Shaping a nanobody against a YdhG-like protein

The starting design was a nanobody modelled against a YdhG-like domain-containing protein from Tissierella. All structures and outcomes here are computed predictions, untested by experiment.

Target sequence: MQESVKLKTIDEYIGTCSEEIQPKLRKLRQIILDASPELTEKISWNMPTFYFKGNVIHFAAHKRHIGLYCGAETVKVFSNILHSYKTSNGTIQISNDRELDIDLIQNIVRFNIEGNRNK

Starting binder: EVQLQASGGGLVQAGGSLRLSCAASGSILSVLGMAWYRQSPGKERELVAKSMDGDTDYADSVKGRFTISNDAAKNTVDLQMNSLKPEDTAVYYCNALVEIEEGGGFVLLEVWGQGTQVTVSS

In silico complex, binder last:
Amino acid sequence: MQESVKLKTIDEYIGTCSEEIQPKLRKLRQIILDASPELTEKISWNMPTFYFKGNVIHFAAHKRHIGLYCGAETVKVFSNILHSYKTSNGTIQISNDRELDIDLIQNIVRFNIEGNRNK
Amino acid sequence: EVQLQASGGGLVQAGGSLRLSCAASGSILSVLGMAWYRQSPGKERELVAKSMDGDTDYADSVKGRFTISNDAAKNTVDLQMNSLKPEDTAVYYCNALVEIEEGGGFVLLEVWGQGTQVTVSS
């Protein structure tokens, strides 16, 4: 677990990413936070992680895309409006060239928040 | 409970090859990523190769010699190690980020396997 102890904040994570993608990652972080004031943020598996009574969503930067991890059930629920995205393993791939869809991301986040709330 | 089982280590002469394999078992909803780390005595554990979302990343010291491959349907990740050097000698650990169902929601777990020794002789 020595690698995970070195990154403590989402700002630290973003600072390790390429300078070209950093503004988009900061925008994504804010879009997620704006979905609900109930969210807290942390690092899990060296990834930005957002929490409310359980993990709600994570993201990670990859070479050509941002991975938005929201869980396998959620990807299945939203599948009808995810046709133009690549999806796998509970992850939505957002190409680095693609604009962030604020409404989609926030609807996914709120869906997971309500799932955790009803536990 | 999720467990990672690593195998394929051993003793090999410099220039040789080994293939490490890691399998995840247990109640797993999905696998987000899998990786190989290594640790030599007295040094920190270091990333060797990572596979996540169809993307791969390698430490500079192994690029061109090692290849990570994964099978998401089988929850396995392999590390093909070619052109081995004595400095590749280490305990190799597999590591995964997995989704499990717990308490009506989802939980992500970082899981580590037991190490497997790779020894490269000159």

Residues are numbered sequentially along each chain, rather than by an antibody scheme. The binder's CDR1 loop rested on target Tyr69 and Asn89, while CDR2 lay against target Met47, His62 and Lys63. CDR3 reached across target Asn55, Val56, His58 and the stretch from Cys70 to Ala72. Side chains from both CDR2 and CDR3 gathered around target Trp45.

1. The first round combined Gly33Met in CDR1 with Glu99Leu and Glu102Leu in CDR3. Glu99 had touched target Gly71 and hydrogen-bonded to the Ala72 backbone, while Gly33 and Glu102 had grazed target Trp45 and Lys119, respectively. The substitutions left a binder predicted to be about equally good, so the starting design remained the parent, the basis for further substitutions. The pose shifted, Leu99 met target Gly90, and neither Met33 nor Leu102 found a lasting partner. New hydrogen bonds from the binder's backbone to target Asn55 and Lys119 may have offset the losses.

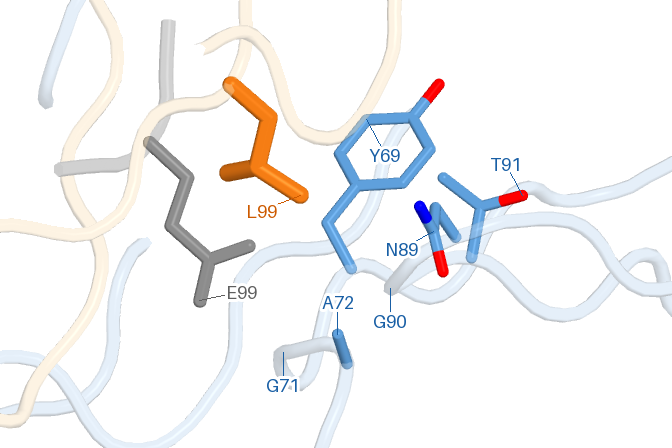
Glu99Leu is shown near target Gly71, Ala72 and Gly90, with the old side chain gray, the new one orange and target residues blue. These views use one predicted model apiece and draw its polar contacts as dashes; a bond that most other predictions lack is treated as absent in the text.

2. Ser30Trp, Thr56Asn, Asn95Leu and Glu110Trp spanned all three loops. Ser30 had touched target Asn89, the Thr56 backbone had hydrogen-bonded to target Lys63, and Asn95 and Glu110 had engaged target Trp45. Predicted affinity went down, and the variant could not be placed reliably. The bulky tryptophans or the loss of Asn95's hydrogen bond may have contributed.

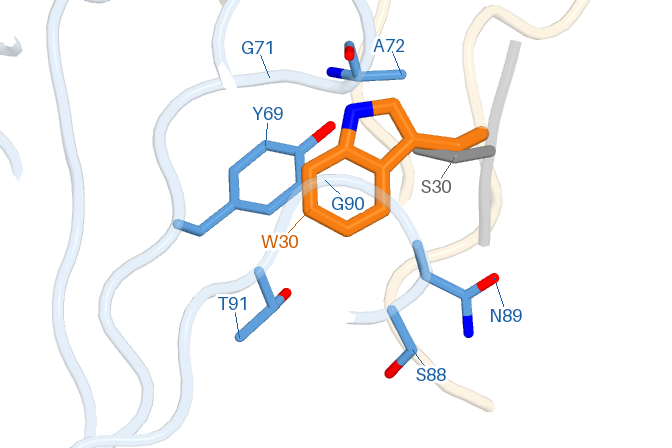
Ser30Trp is overlaid on the parent's pose near target Asn89 and Gly90.

3. Leu108Ile altered a CDR3 residue resting on target His58. The affinity prediction showed no real departure from the parent, which was kept. Ile108 still met His58 and added a backbone hydrogen bond to target Asn55, but binder Leu32 and Phe106 lost contact with target Tyr69 and Asn55, respectively. Gains and losses plausibly cancelled.

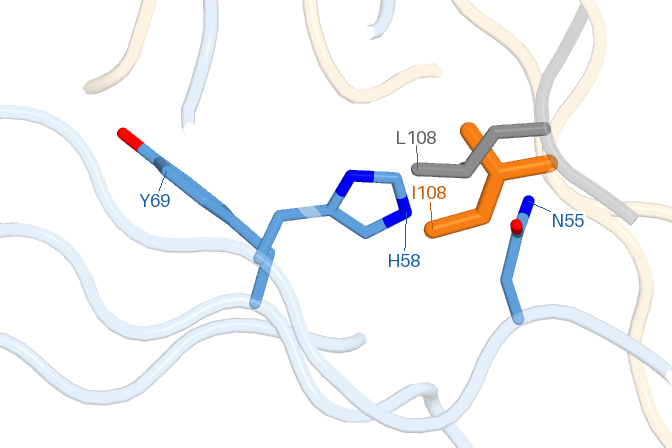
Leu108Ile is shown with target Asn55, His58 and Tyr69.

4. Leu32Tyr, Asp53Asn, Leu97Pro and Gly103Phe came together. Leu32 had leaned on target Tyr69 and Leu97 on target Trp45; Asp53 had hydrogen-bonded to target His62 and Gln93, and Gly103 had skimmed target Lys119. This variant's modelled affinity decreased relative to the parent. No dependable pose emerged, so contacts could not identify the responsible substitution.

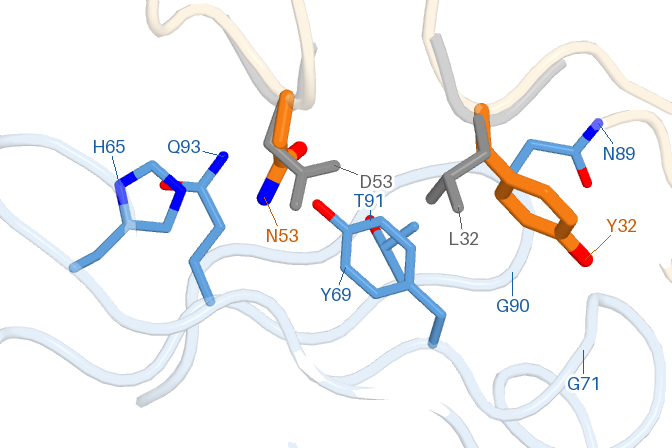
Asp53Asn and Leu32Tyr are shown with target His65, Tyr69 and Gln93.

5. Met52Tyr, Asp53Glu and Asp55Tyr reworked CDR2. All three original residues had touched target His62, with Met52 also reaching target Trp45 and Met47, and Asp55 target Lys63. The substitutions left a binder predicted to be weaker, its placement uncertain. Enlarging three nearby side chains at once may have crowded this patch.

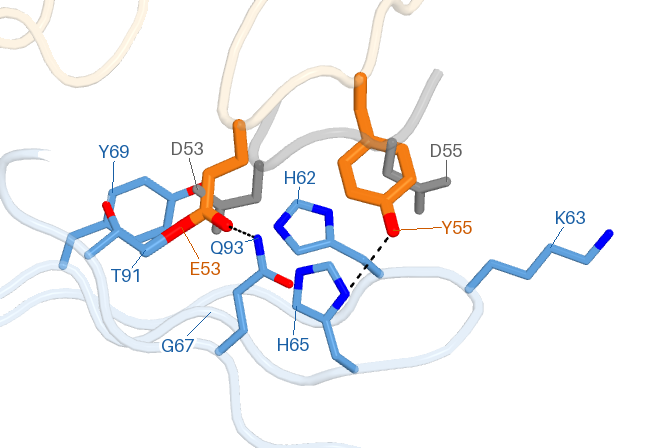
Asp53Glu and Asp55Tyr are shown with target His62, Lys63 and His65.

6. Lys50Tyr in CDR2 accompanied Glu99Val and Leu108Thr. Lys50 had contacted target Trp45, Glu99 target Gly71 and Ala72, and Leu108 target His58. Predicted affinity fell sharply, and no convincing complex formed in the model. Positions 99 and 108 had tolerated leucine and isoleucine, so the shorter side chains, the new ring at 50, or both may have been costly.

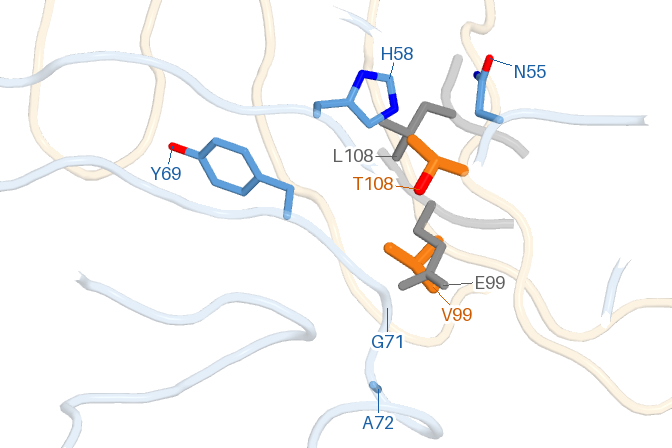
Leu108Thr and Glu99Val are shown with target His58, Gly71 and Ala72.

7. Leu32Tyr was tried alone, at the CDR1 position lying against target Tyr69. The affinity prediction showed an improvement, and this variant became the parent. Tyr32 kept that contact, reached target Gly90 and hydrogen-bonded to the target's Gly71 backbone. A ring tipped with a hydroxyl probably suited a surface where glycines leave backbone accessible. The decline in round 4 therefore likely involved the accompanying substitutions.

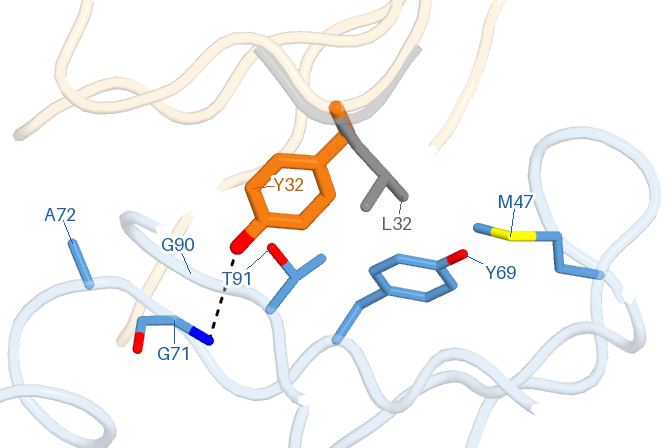
Leu32Tyr is shown with target Tyr69, Gly71 and Gly90.

8. Met52Trp, Asp53Ala, Glu99Gln and Gly105Asp followed. In the parent, Met52 had nestled among target Trp45, Met47, His62 and Tyr69, and Asp53 had hydrogen-bonded to target His65 and Tyr69. Glu99 had held the target's Ala72 backbone, and Gly105 had brushed target Asn116 and Lys119. The variant's computed affinity decreased greatly, and its pose was unresolved. Alanine cannot make aspartate's side-chain hydrogen bonds, and tryptophan may have been too large, but neither effect was isolated.

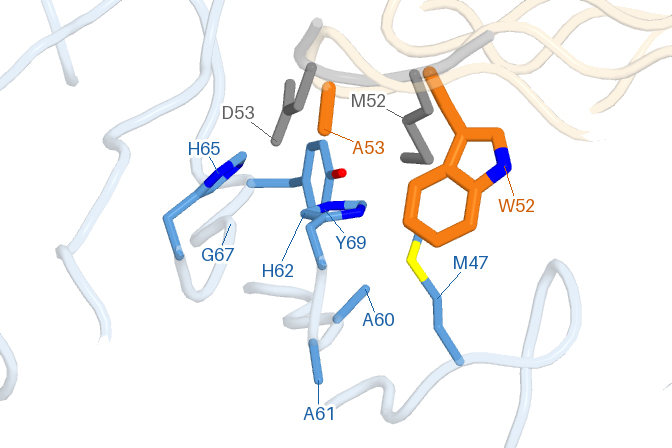
Asp53Ala and Met52Trp are shown with target Met47, His62, His65 and Tyr69.

9. Glu110Ser shortened a CDR3 side chain that had rested on target Trp45. It left a binder expected to be about as good, and the parent stayed. Ser110 scarcely reached the tryptophan, suggesting that glutamate's contact and charge had contributed little.

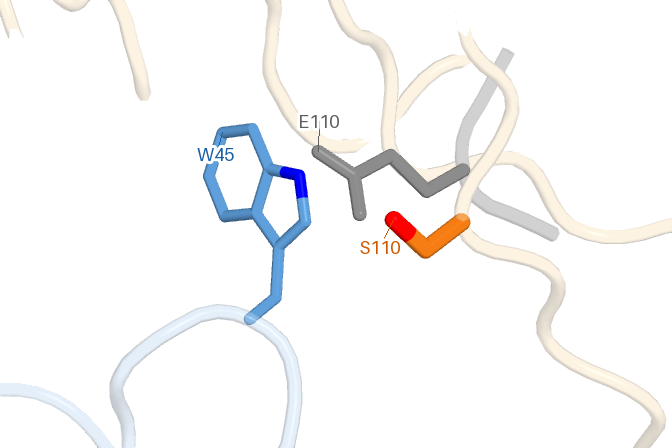
Glu110Ser is shown beside target Trp45.

10. Leu97Val trimmed another CDR3 side chain lying on target Trp45. Predicted affinity went down. Val97 still touched the ring, and binder Asp53 gained packing against target His65, so the contacts alone did not explain the decline. Valine, one carbon smaller, may have covered the indole less snugly.

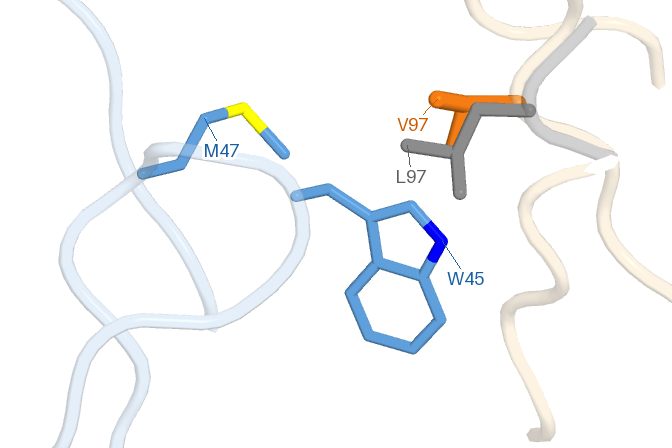
Leu97Val is shown with target Trp45 and Met47.

11. Ser30Gly, Tyr32Leu, Asp57Tyr and Phe106Lys were combined. Ser30 and Tyr32 had met the target around Asn89 and Tyr69, and Asp57 had grazed target Lys63. Phe106, in CDR3, had lain against target Asn55, Val56, His58, Cys70 and Gly71. The affinity prediction showed a steep decline from the parent, without a trustworthy pose. Undoing round 7 probably hurt, as may placing a charge where an aromatic ring had packed.

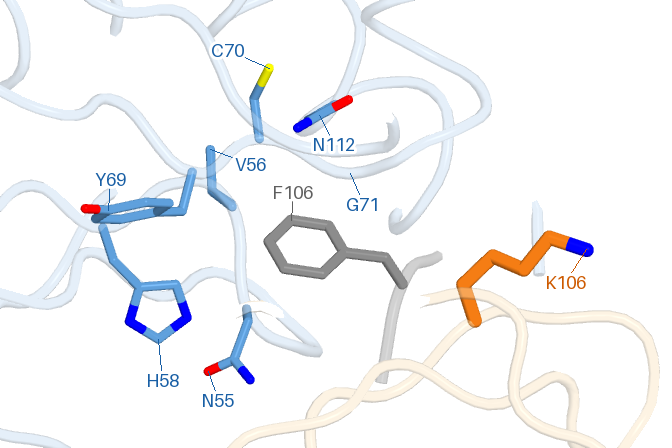
Phe106Lys is overlaid on the parent's pose near target Val56, His58 and Cys70.

12. Lys50Ile, Asp53Ile and Phe106Asn changed residues facing target Trp45, the His62 and His65 patch, and the Val56 and Cys70 patch, respectively. This variant's modelled affinity dropped far below the parent's, and its position could not be settled. The set put a hydrocarbon where hydrogen bonds had been and a small polar group where a ring had been, either of which could have been unfavorable.

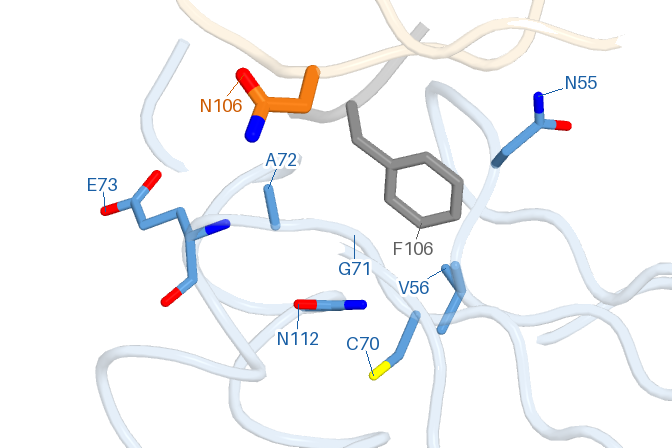
Phe106Asn is overlaid on the parent's pose near target Asn55, Val56 and Cys70.

13. Tyr32Ile, Asp53Ser and Gly105Asp came next. Tyr32 had hydrogen-bonded to target Gly71 and Asp53 to target His65 and Tyr69, while Gly105 had lightly touched target Asn116 and Lys119. The substitutions left a binder predicted to be much weaker, with no reliable placement. Isoleucine lacks the ring and hydroxyl, serine may have fallen short of aspartate's partners, and replacing glycine may have constrained CDR3.

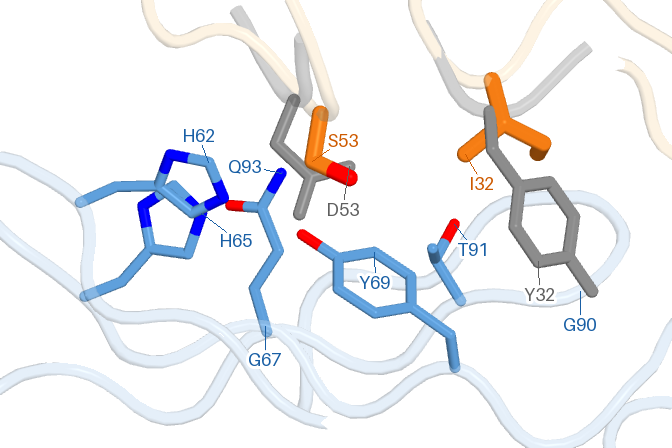
Asp53Ser and Tyr32Ile are overlaid on the parent's pose near target His62, His65 and Tyr69.

14. Leu29Pro, Met52Phe and Phe106Leu changed one residue in each loop. Leu29 had lacked a consistent partner, Met52 had touched target Trp45, Met47, His62 and Tyr69, and Phe106 had covered the patch around target Val56. Predicted affinity went up, and all three were carried forward. In a shifted pose, the Pro29 backbone hydrogen-bonded to target Asn89, and Phe52 packed against target Met47, Ala60, His62 and Tyr69. Leu106 touched target Asn55 and Gly71 and formed a backbone-to-backbone hydrogen bond with Asn55, while binder Glu99 let go of target Gly71 and Ala72. Proline may have stiffened CDR1 and phenylalanine may have filled its site better, but the credit could not be divided.

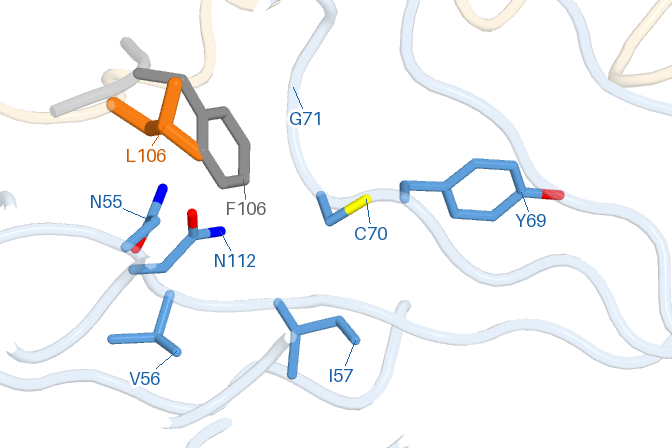
Phe106Leu is shown with target Asn55, Val56 and Gly71.

15. Glu101Lys, Gly104Asn, Leu106Phe and Val107Glu all lay in CDR3. Glu101 had sat near the like-charged target Glu73, and Leu106 against target Asn55 and Gly71. Gly104 had only brushed target Asn116 and Lys119, and Val107 target Asn55. The affinity prediction showed a large improvement over the parent, and the set was kept. Lys101 formed a salt bridge with target Glu73, Asn104 met target Gly115, and Glu107 hydrogen-bonded to target Asn55. Phe106 recovered its broad packing, and binder Glu99 returned to target Gly71 and Ala72, giving up bonds to target Asn55 and His58. Turning repulsion into attraction was a plausible contributor, though no substitution was tested alone.

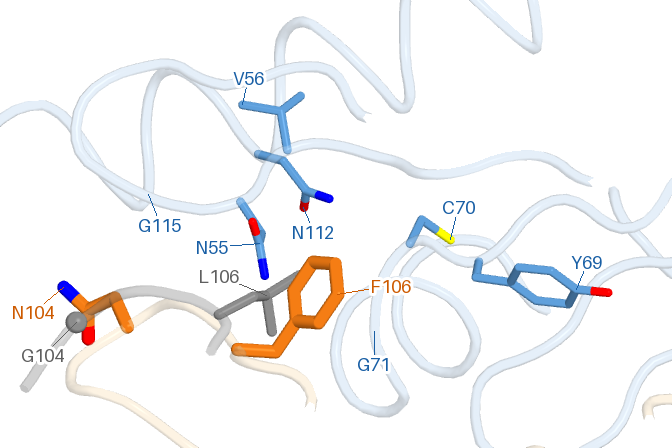
Leu106Phe and Gly104Asn are shown with target Val56, Cys70 and Gly115.

The round 15 variant was the best overall, with a confidently modelled interface and predicted binding far better than the start. It carried Leu29Pro, Leu32Tyr, Met52Phe, Glu101Lys, Gly104Asn and Val107Glu.

Final binder: EVQLQASGGGLVQAGGSLRLSCAASGSIPSVYGMAWYRQSPGKERELVAKSFDGDTDYADSVKGRFTISNDAAKNTVDLQMNSLKPEDTAVYYCNALVEIKEGNGFELLEVWGQGTQVTVSS

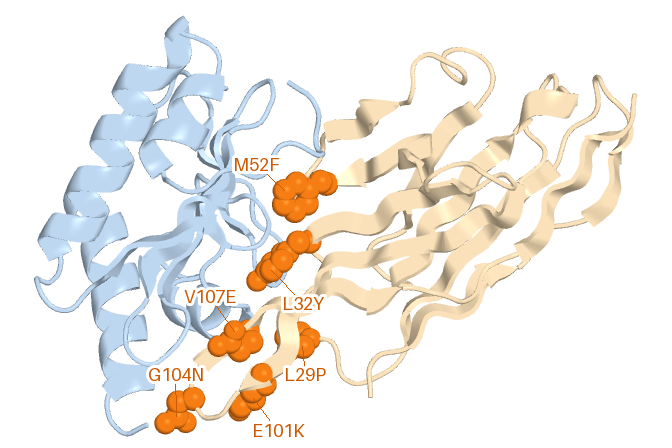
The final complex is shown with the target pale blue, the binder pale orange and side chains that differ from the start as orange spheres.

Taken together, the predictions favored aromatic binder residues at three sites: Tyr32 against target Tyr69 and Gly90, Phe52 against target Met47 and His62, and Phe106 against target Val56 and Cys70. Only the tyrosine's benefit was isolated, and leucine was also accommodated at 106. Target Trp45 was better served by leucine than valine at binder position 97, whereas position 108 accepted isoleucine and position 110 serine.

Among polar contacts, the favored design kept Asp53 hydrogen-bonding to target His62, His65, Tyr69 and Gln93, placed a positive charge at 101 opposite target Glu73, and offered target Asn55 a hydrogen-bonding partner at 107. The predictions argued against replacing Asp53 or putting lysine or asparagine at 106, since every such variant fared worse, although each also carried other substitutions.